The target is a YCII-related domain-containing protein from the Terrabacteria group.

Target sequence: MQFQRLSVVRLMTPDPRPPDGPDDDRIQAEHLAYLASLRDRGLIALNGPVRGGDTPGLRGLTVYTVDADEARALATADPAVRAGWFEVTVDTWWVPSVPVTLGDRADIDVG

Starting nanobody, numbered sequentially along the chain: QVQLVESGGGLVQPGGSLRLSCAASGFPITSLIMSWVRQAPGEGFEWVSSIYLDGFTADGDSAKGRFTTSRDDAKNTLYLQMSNLQPEDTGVYYCATRKAGSTSGVYTSWGQGTQVTVSS

All structures and binding effects here are model predictions, and experiments might show something different.

The first mutant combined Ile33→Tyr in CDR1, Leu53→Gln in CDR2 and Gly105→Asn in CDR3, and it ranked better than the starting nanobody. Ile33 had made no lasting contact, whereas the longer tyrosine hydrogen-bonded to the backbone of target Arg41 and rested against target Leu43. Asn105 hydrogen-bonded to target Asp67, which glycine had only grazed. Position 53 stayed out of the interface. The new polar contacts plausibly helped, though no single edit could be credited. This mutant became the template for further edits.

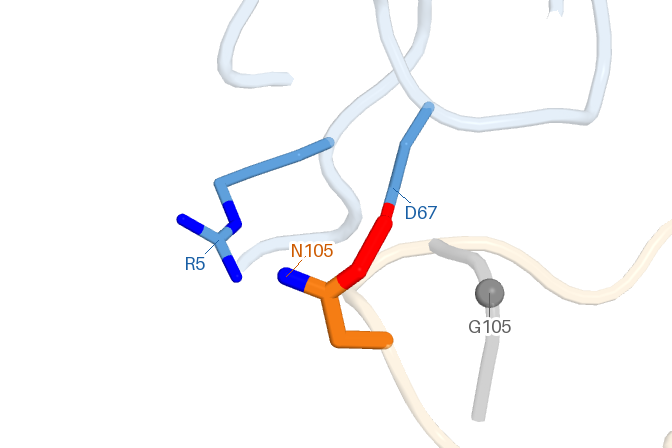
Gly105→Asn near target Arg5 and Asp67, with the old side chain in gray, the new one in orange and target residues in blue. Each close-up shows one of several predicted models, with close polar atoms joined by dashes; the discussion ignores those that don't recur across predictions.

Tyr33→Ile, Ala58→Val in CDR2 and Gly101→Arg in CDR3 together had a negative predicted effect. Val58 extended alanine's contact with target Leu74 to Ala73, and Arg101 settled against target Gly42. But isoleucine gave up the tyrosine's contacts with target Arg41 and Leu43, a loss that may have outweighed the extra packing. The template was kept.

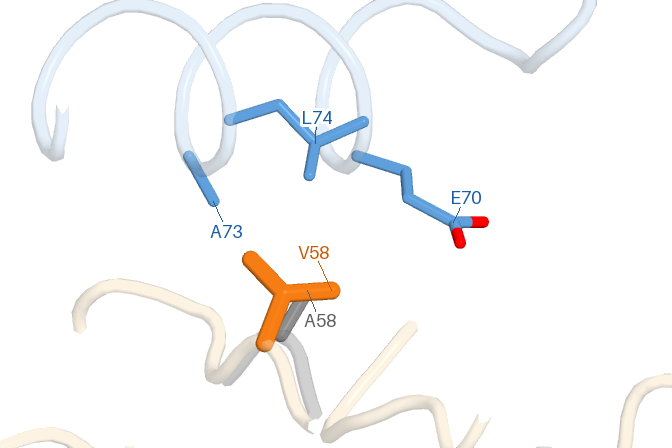
Ala58→Val beside target Glu70, Ala73 and Leu74.

With Phe56→Asp in CDR2, plus Arg98→Phe and Ser104→Gly in CDR3, the nanobody was far less likely to bind, by the model. Phe56 had lain against target Leu38, Arg41 and Leu74, Arg98 had formed a salt bridge with target Glu70, and Ser104 had only brushed target Gln4. The mutant could not be placed reliably. Putting a charge by the leucines and removing the glutamate's positive partner were both plausible causes.

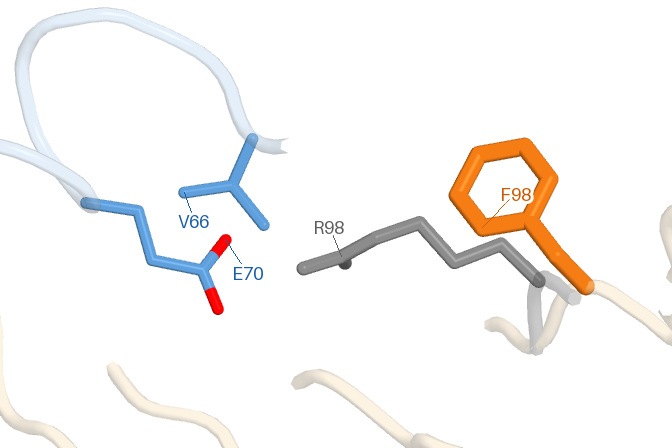
Arg98→Phe overlaid on the template's pose, with target Val66 and Glu70.

Ser50→Leu, alone in CDR2, ranked far worse. The small serine had hydrogen-bonded to target Glu70, while leucine could only press a hydrocarbon against that charged residue. The nanobody shifted: its Tyr33 lost target Arg41 and Leu43, and its Asp54 stopped packing against Arg41. New hydrogen bonds from binder Lys64 to target Ala73 and Thr76 apparently did not compensate.

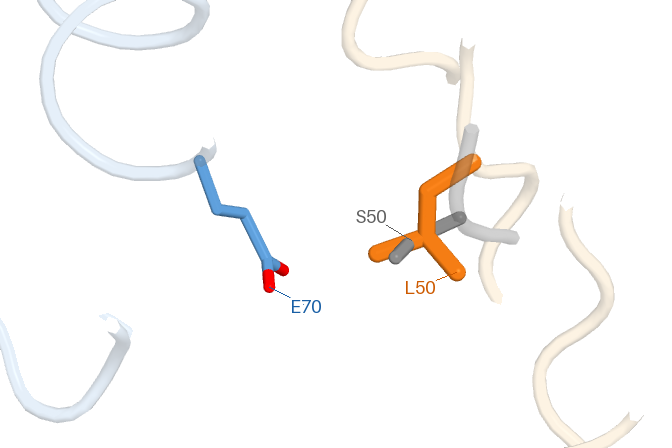
Ser50→Leu next to target Glu70.

Tyr52→Met, also in CDR2, was predicted to weaken binding greatly. The tyrosine had done double duty, touching target Leu43 and hydrogen-bonding to target Glu70. With methionine, the model found no convincing arrangement for the complex. A flexible, nonpolar side chain can suit a leucine neighbor, but it has no hydroxyl to offer a glutamate.

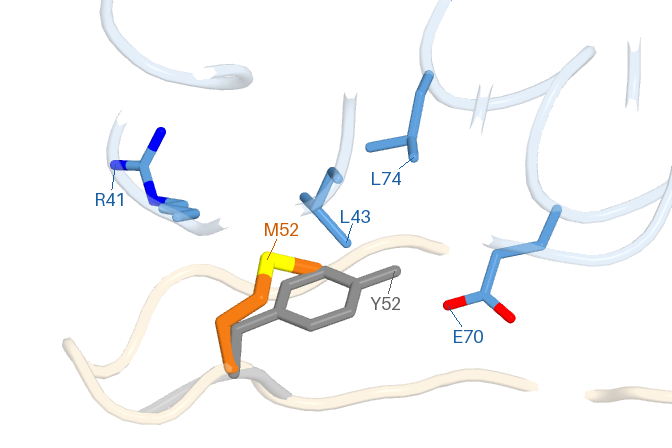
Tyr52→Met overlaid on the template's pose, with target Arg41, Leu43, Glu70 and Leu74.

Pairing Tyr52→Trp with Ala100→Gly in CDR3 gave a strongly negative predicted effect. Ala100 had had no stable partner, and the mutant's placement was too uncertain to read contacts from. Tryptophan is aromatic and can donate a hydrogen bond, but its bulk and differently placed donor may not have fitted between target Leu43 and Glu70. Glycine could also have loosened the loop.

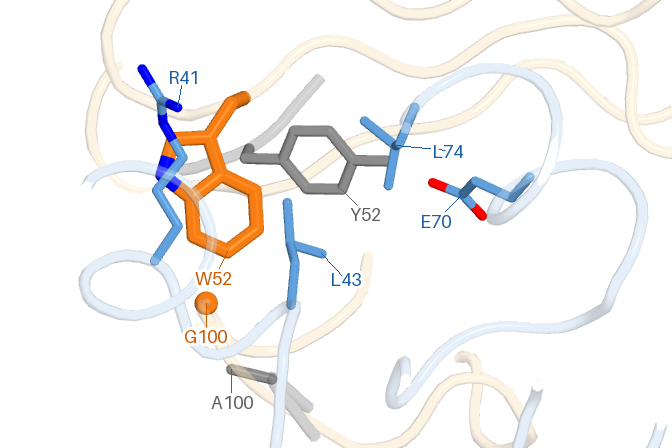
Tyr52→Trp and Ala100→Gly, with target Arg41, Leu43, Glu70 and Leu74.

The single edit Arg98→Met ranked worse. Methionine kept much of arginine's length but none of its charge, and the salt bridge to target Glu70 vanished with no contact in its place. Binder Tyr33 hydrogen-bonded to Glu70 instead, giving up its bond to the target Arg41 backbone and its contact with Leu43. The positive charge thus seemed to matter, both directly and by leaving Tyr33 free for other work.

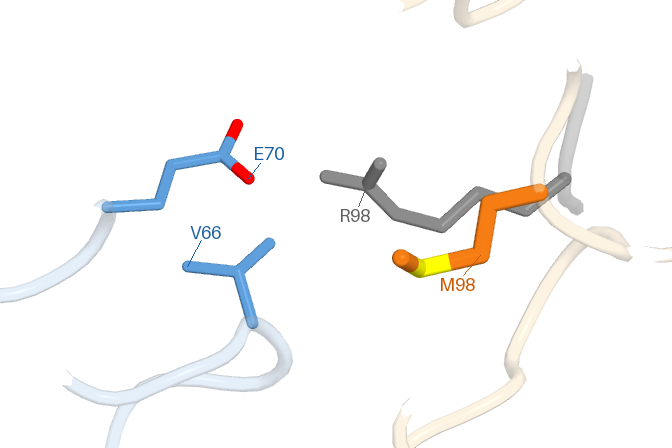
Arg98→Met near target Val66 and Glu70.

Phe56→Tyr was predicted to strengthen binding. The ring stayed against target Arg41, and the added hydroxyl hydrogen-bonded to target Tyr34. Phenylalanine's contacts with target Leu38 and Leu74 dropped away, while binder Tyr52 gained one with Arg41. Since this was the only edit, the gain belonged to it, probably through the new hydrogen bond and closer aromatic packing around the arginine. This mutant became the template.

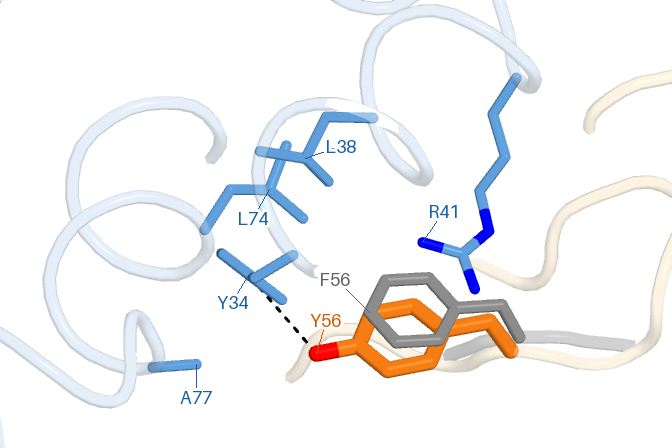
Phe56→Tyr among target Tyr34, Leu38, Arg41, Leu74 and Ala77.

A mutant carrying Tyr33→His, Asp54→Tyr in CDR2 and Tyr56→Lys ranked far below the new template. All the replaced residues had engaged target Arg41: Tyr33 through its backbone, Asp54 through a salt bridge and Tyr56 through packing. No trustworthy complex emerged. Removing a negative charge and adding a positive one beside an arginine was probably unfavorable, although the edits could not be separated.

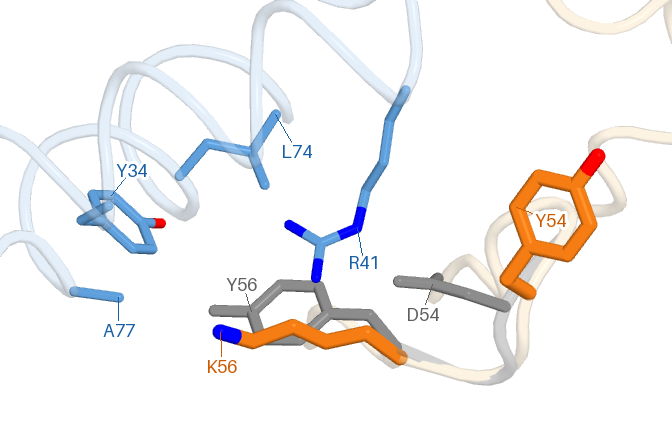
Tyr56→Lys and Asp54→Tyr overlaid on the template's pose, with target Tyr34, Arg41, Leu74 and Ala77.

Tyr33→Ile, Tyr56→Phe and Asn105→Gly restored starting residues, and the predicted effect was negative. Ile33 lost the bond to the target Arg41 backbone and merely skimmed Leu43. Phe56 still lay against Arg41 but could not hydrogen-bond to target Tyr34. Asn105 had by now been bonding to target Asp67 and the Arg5 backbone and touching Val66, and glycine kept none of this. The result supported these polar side chains as a group.

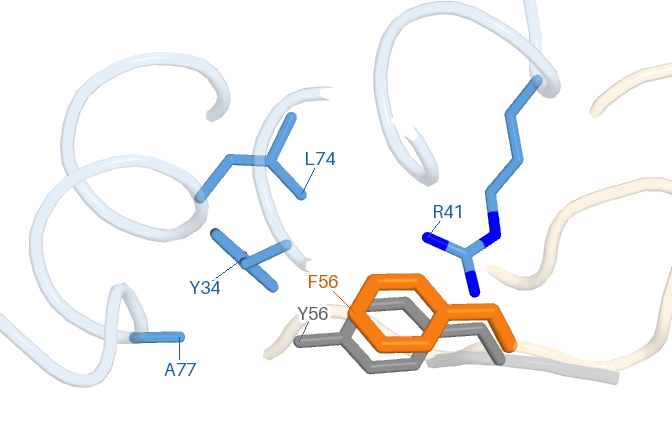
Tyr56→Phe with target Tyr34, Arg41, Leu74 and Ala77.

By the model, Tyr56→Glu made binding much less likely. A glutamate near target Arg41 might have been expected to form a salt bridge, but it hardly reached the arginine. The hydrogen bond to target Tyr34 was gone, and binder Tyr52 also lost its contact with Arg41. This position appeared to need a ring's flat surface more than an opposite charge.

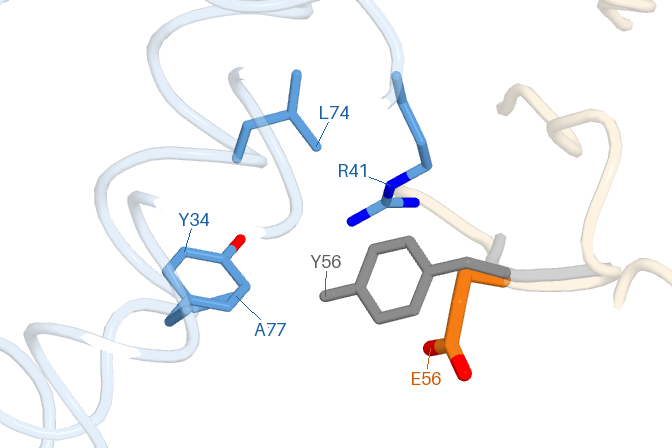
Tyr56→Glu with target Tyr34, Arg41, Leu74 and Ala77.

Arg98→Val had a large negative predicted effect. Valine could not reproduce the salt bridge to target Glu70, and the model could not settle on a binding position. Methionine had also lacked the charge yet cost less, which suggested that a short, branched side chain brought a further penalty, perhaps by leaving a gap or altering CDR3.

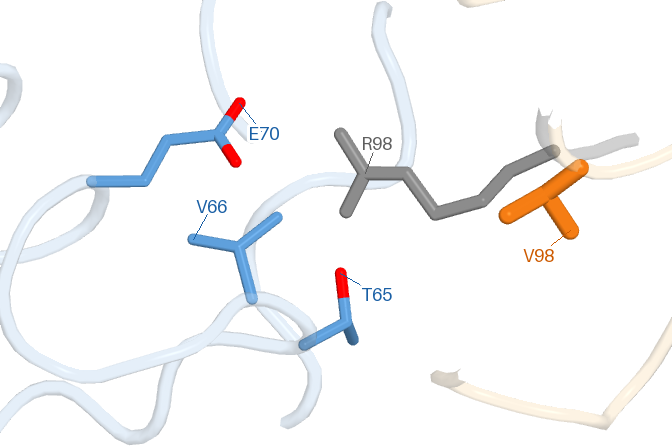
Arg98→Val overlaid on the template's pose, with target Thr65, Val66 and Glu70.

Tyr52→Gly ranked far worse than the template. Here the tyrosine had touched target Arg41, Leu43 and Leu74 while hydrogen-bonding to Glu70, tying together a loop and helical parts of the site. Glycine removed the whole side chain, presumably leaving a hollow in the interface, and no dependable binding geometry remained.

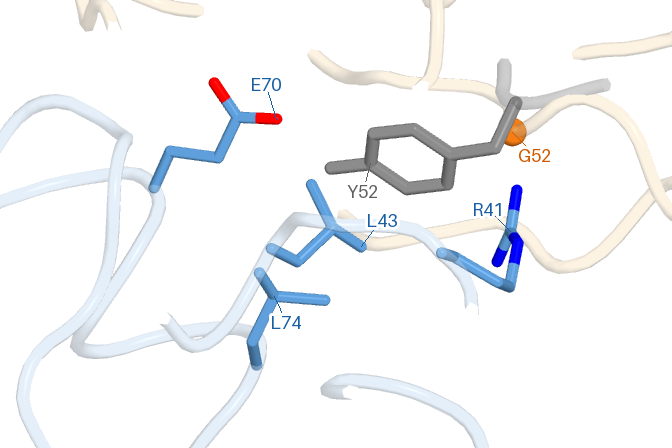
Tyr52→Gly with target Arg41, Leu43, Glu70 and Leu74.

For Tyr52→Leu, the model predicted much weaker binding. The nanobody moved, and leucine met target Tyr34 in place of the tyrosine's partners. Binder Tyr33 switched its hydrogen bond from target Arg41 to Glu70, and binder Asp54 lost its salt bridge to Arg41. Binder Gln53 and Ala58 picked up contacts with target Arg41 and Ala73, respectively, but hydrophobic bulk alone seemed unable to hold the original arrangement.

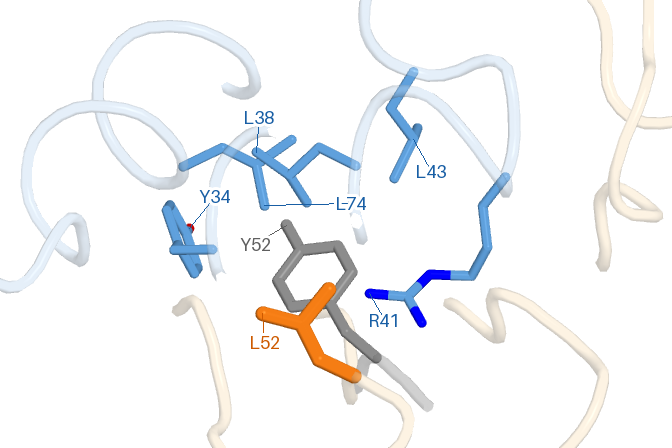
Tyr52→Leu with the template overlaid on the mutant's pose, showing target Tyr34, Leu38, Arg41, Leu43 and Leu74.

Tyr56→Asn together with Ala58→Ser ranked much worse. Asparagine can form hydrogen bonds, but it held on to neither target Tyr34 nor Arg41, probably for lack of reach and surface. The more polar Ser58 only brushed target Ala73 and Leu74, where alanine had sat against the leucine. Binder Tyr52 and Asp54 also stopped packing against Arg41, and binder Asn105 left target Val66.

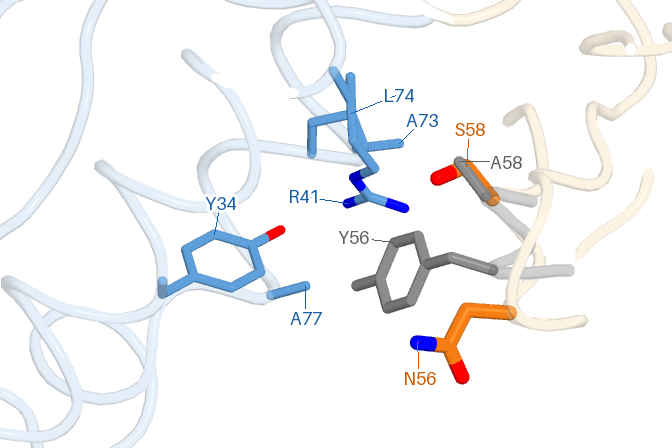
Tyr56→Asn and Ala58→Ser, with target Tyr34, Arg41, Ala73, Leu74 and Ala77.

The combination of Tyr33→Phe and Arg98→Trp was far less likely to bind, according to the model. Phenylalanine lacked the hydroxyl for bonding to the target Arg41 backbone, and tryptophan lacked the charge for a salt bridge with target Glu70. The complex was too uncertain to interpret. Earlier single edits made position 98 a likely contributor, but the cost of Phe33 alone remained unknown.

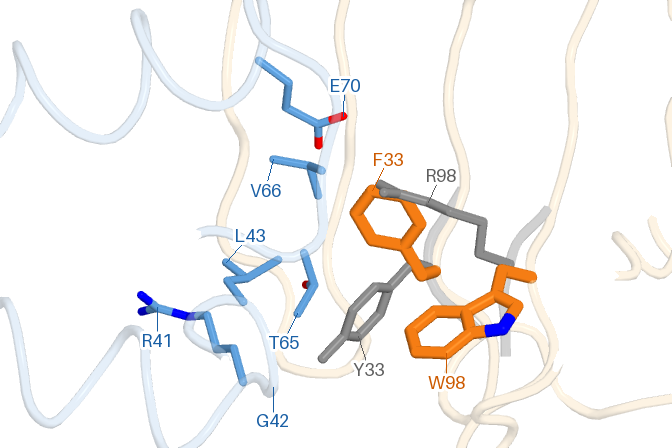
Tyr33→Phe and Arg98→Trp overlaid on the template's pose, with target Arg41, Gly42, Leu43, Thr65, Val66 and Glu70.

Tyr52→Met was tried again, now in the template containing Tyr56, and the predicted effect was strongly negative. Once more there was no reliable placement. The improvement at position 56 evidently could not cover for losing the ring against target Arg41, Leu43 and Leu74 and the hydroxyl at Glu70.

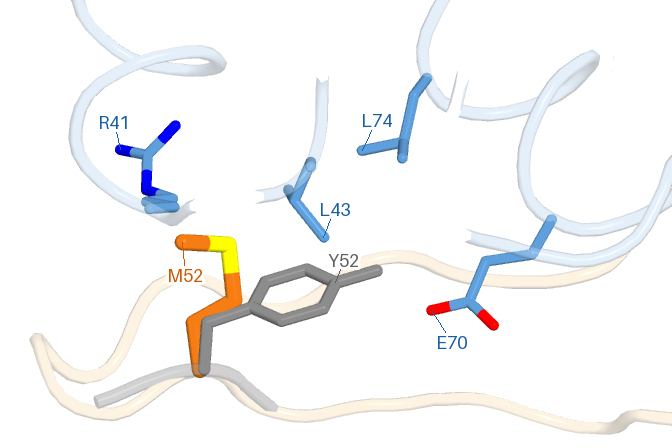
Tyr52→Met overlaid on the template's pose, beside target Arg41, Leu43, Glu70 and Leu74.

Ala100→Pro and Val106→Gly, both in CDR3, were together predicted to strengthen binding. Neither old residue had a lasting contact, and the new ones only grazed the target, Pro100 at Arg41 and Gly106 at Arg5. The larger changes were nearby. Binder Thr103 gained packing against target Gln4 and Leu6, while binder Asn105 traded target Val66 and Asp67 for a hydrogen bond to the Phe3 backbone. Proline restricts a backbone and glycine frees it, so the pair may have reshaped the loop to fit the target's N-terminal strand. Both edits entered the template.

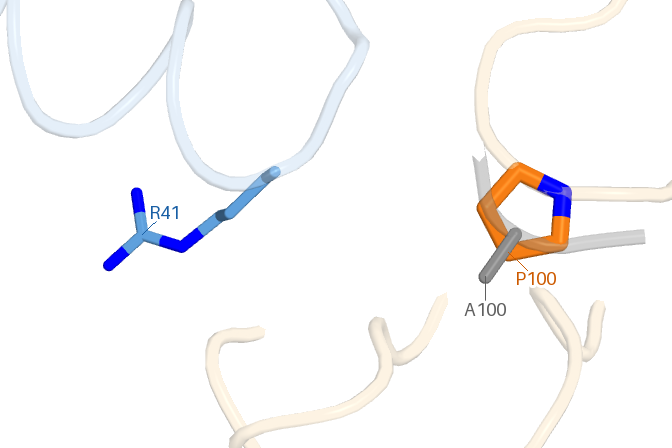
Ala100→Pro near target Arg41.

Tyr56→Glu combined with Ser102→His in CDR3 ranked far worse. His102 made contact with target Ala45, where serine had only skimmed target Thr65. Glutamate again lost the bond to target Tyr34 and scarcely met Arg41. Binder Tyr33 and Tyr52 lost their packing against that arginine, and binder Thr103 lost its hydrogen bond to target Gln4. Glu56 had been very costly alone, so this said little about histidine.

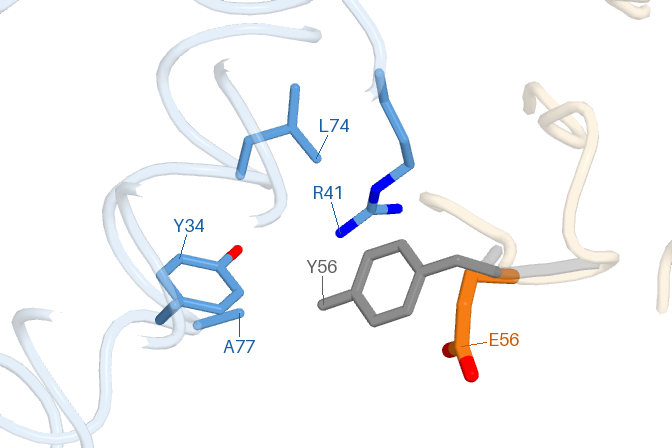
Tyr56→Glu beside target Tyr34, Arg41, Leu74 and Ala77.

The best design overall was the template carrying Ile33→Tyr, Leu53→Gln, Phe56→Tyr, Ala100→Pro, Gly105→Asn and Val106→Gly. It ranked far better than the starting nanobody, and its interface was predicted with confidence.

Final sequence: QVQLVESGGGLVQPGGSLRLSCAASGFPITSLYMSWVRQAPGEGFEWVSSIYQDGYTADGDSAKGRFTTSRDDAKNTLYLQMSNLQPEDTGVYYCATRKPGSTSNGYTSWGQGTQVTVSS

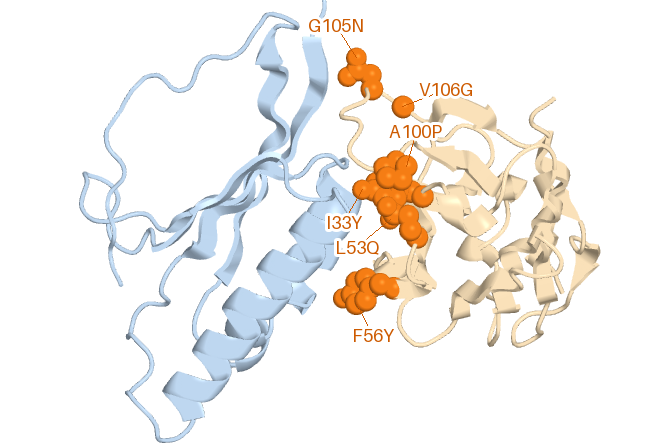
The whole final complex, with the target in pale blue, the binder in pale orange and side chains that differ from the start as orange spheres.

For this target, the predictions favor a binder built around target Glu70 and Arg41. Glu70 wants polar partners: a small hydrogen-bond donor at binder position 50, a tyrosine at 52 and a long, positive arginine at 98. Arg41 is best served by tyrosines at binder positions 33, 52 and 56, with a salt bridge from Asp54. Each tyrosine supplies both packing and a hydrogen bond, with Tyr33 bonding to the backbone of target Arg41 and Gly42, and Tyr56 to target Tyr34.

Around that core, the favored design sets framework Trp47 and a small, nonpolar Ala58 against the target helix from Asp69 to Leu74, though Trp47 was never varied. In CDR3, polar Thr103 and Asn105 engage the target strand from Phe3 to Leu6, possibly helped by Pro100 and Gly106 acting together. The predictions argue against replacing Tyr52, putting nonpolar residues at binder positions 50 or 98, and exchanging the ring at 56 for a charged or short polar side chain.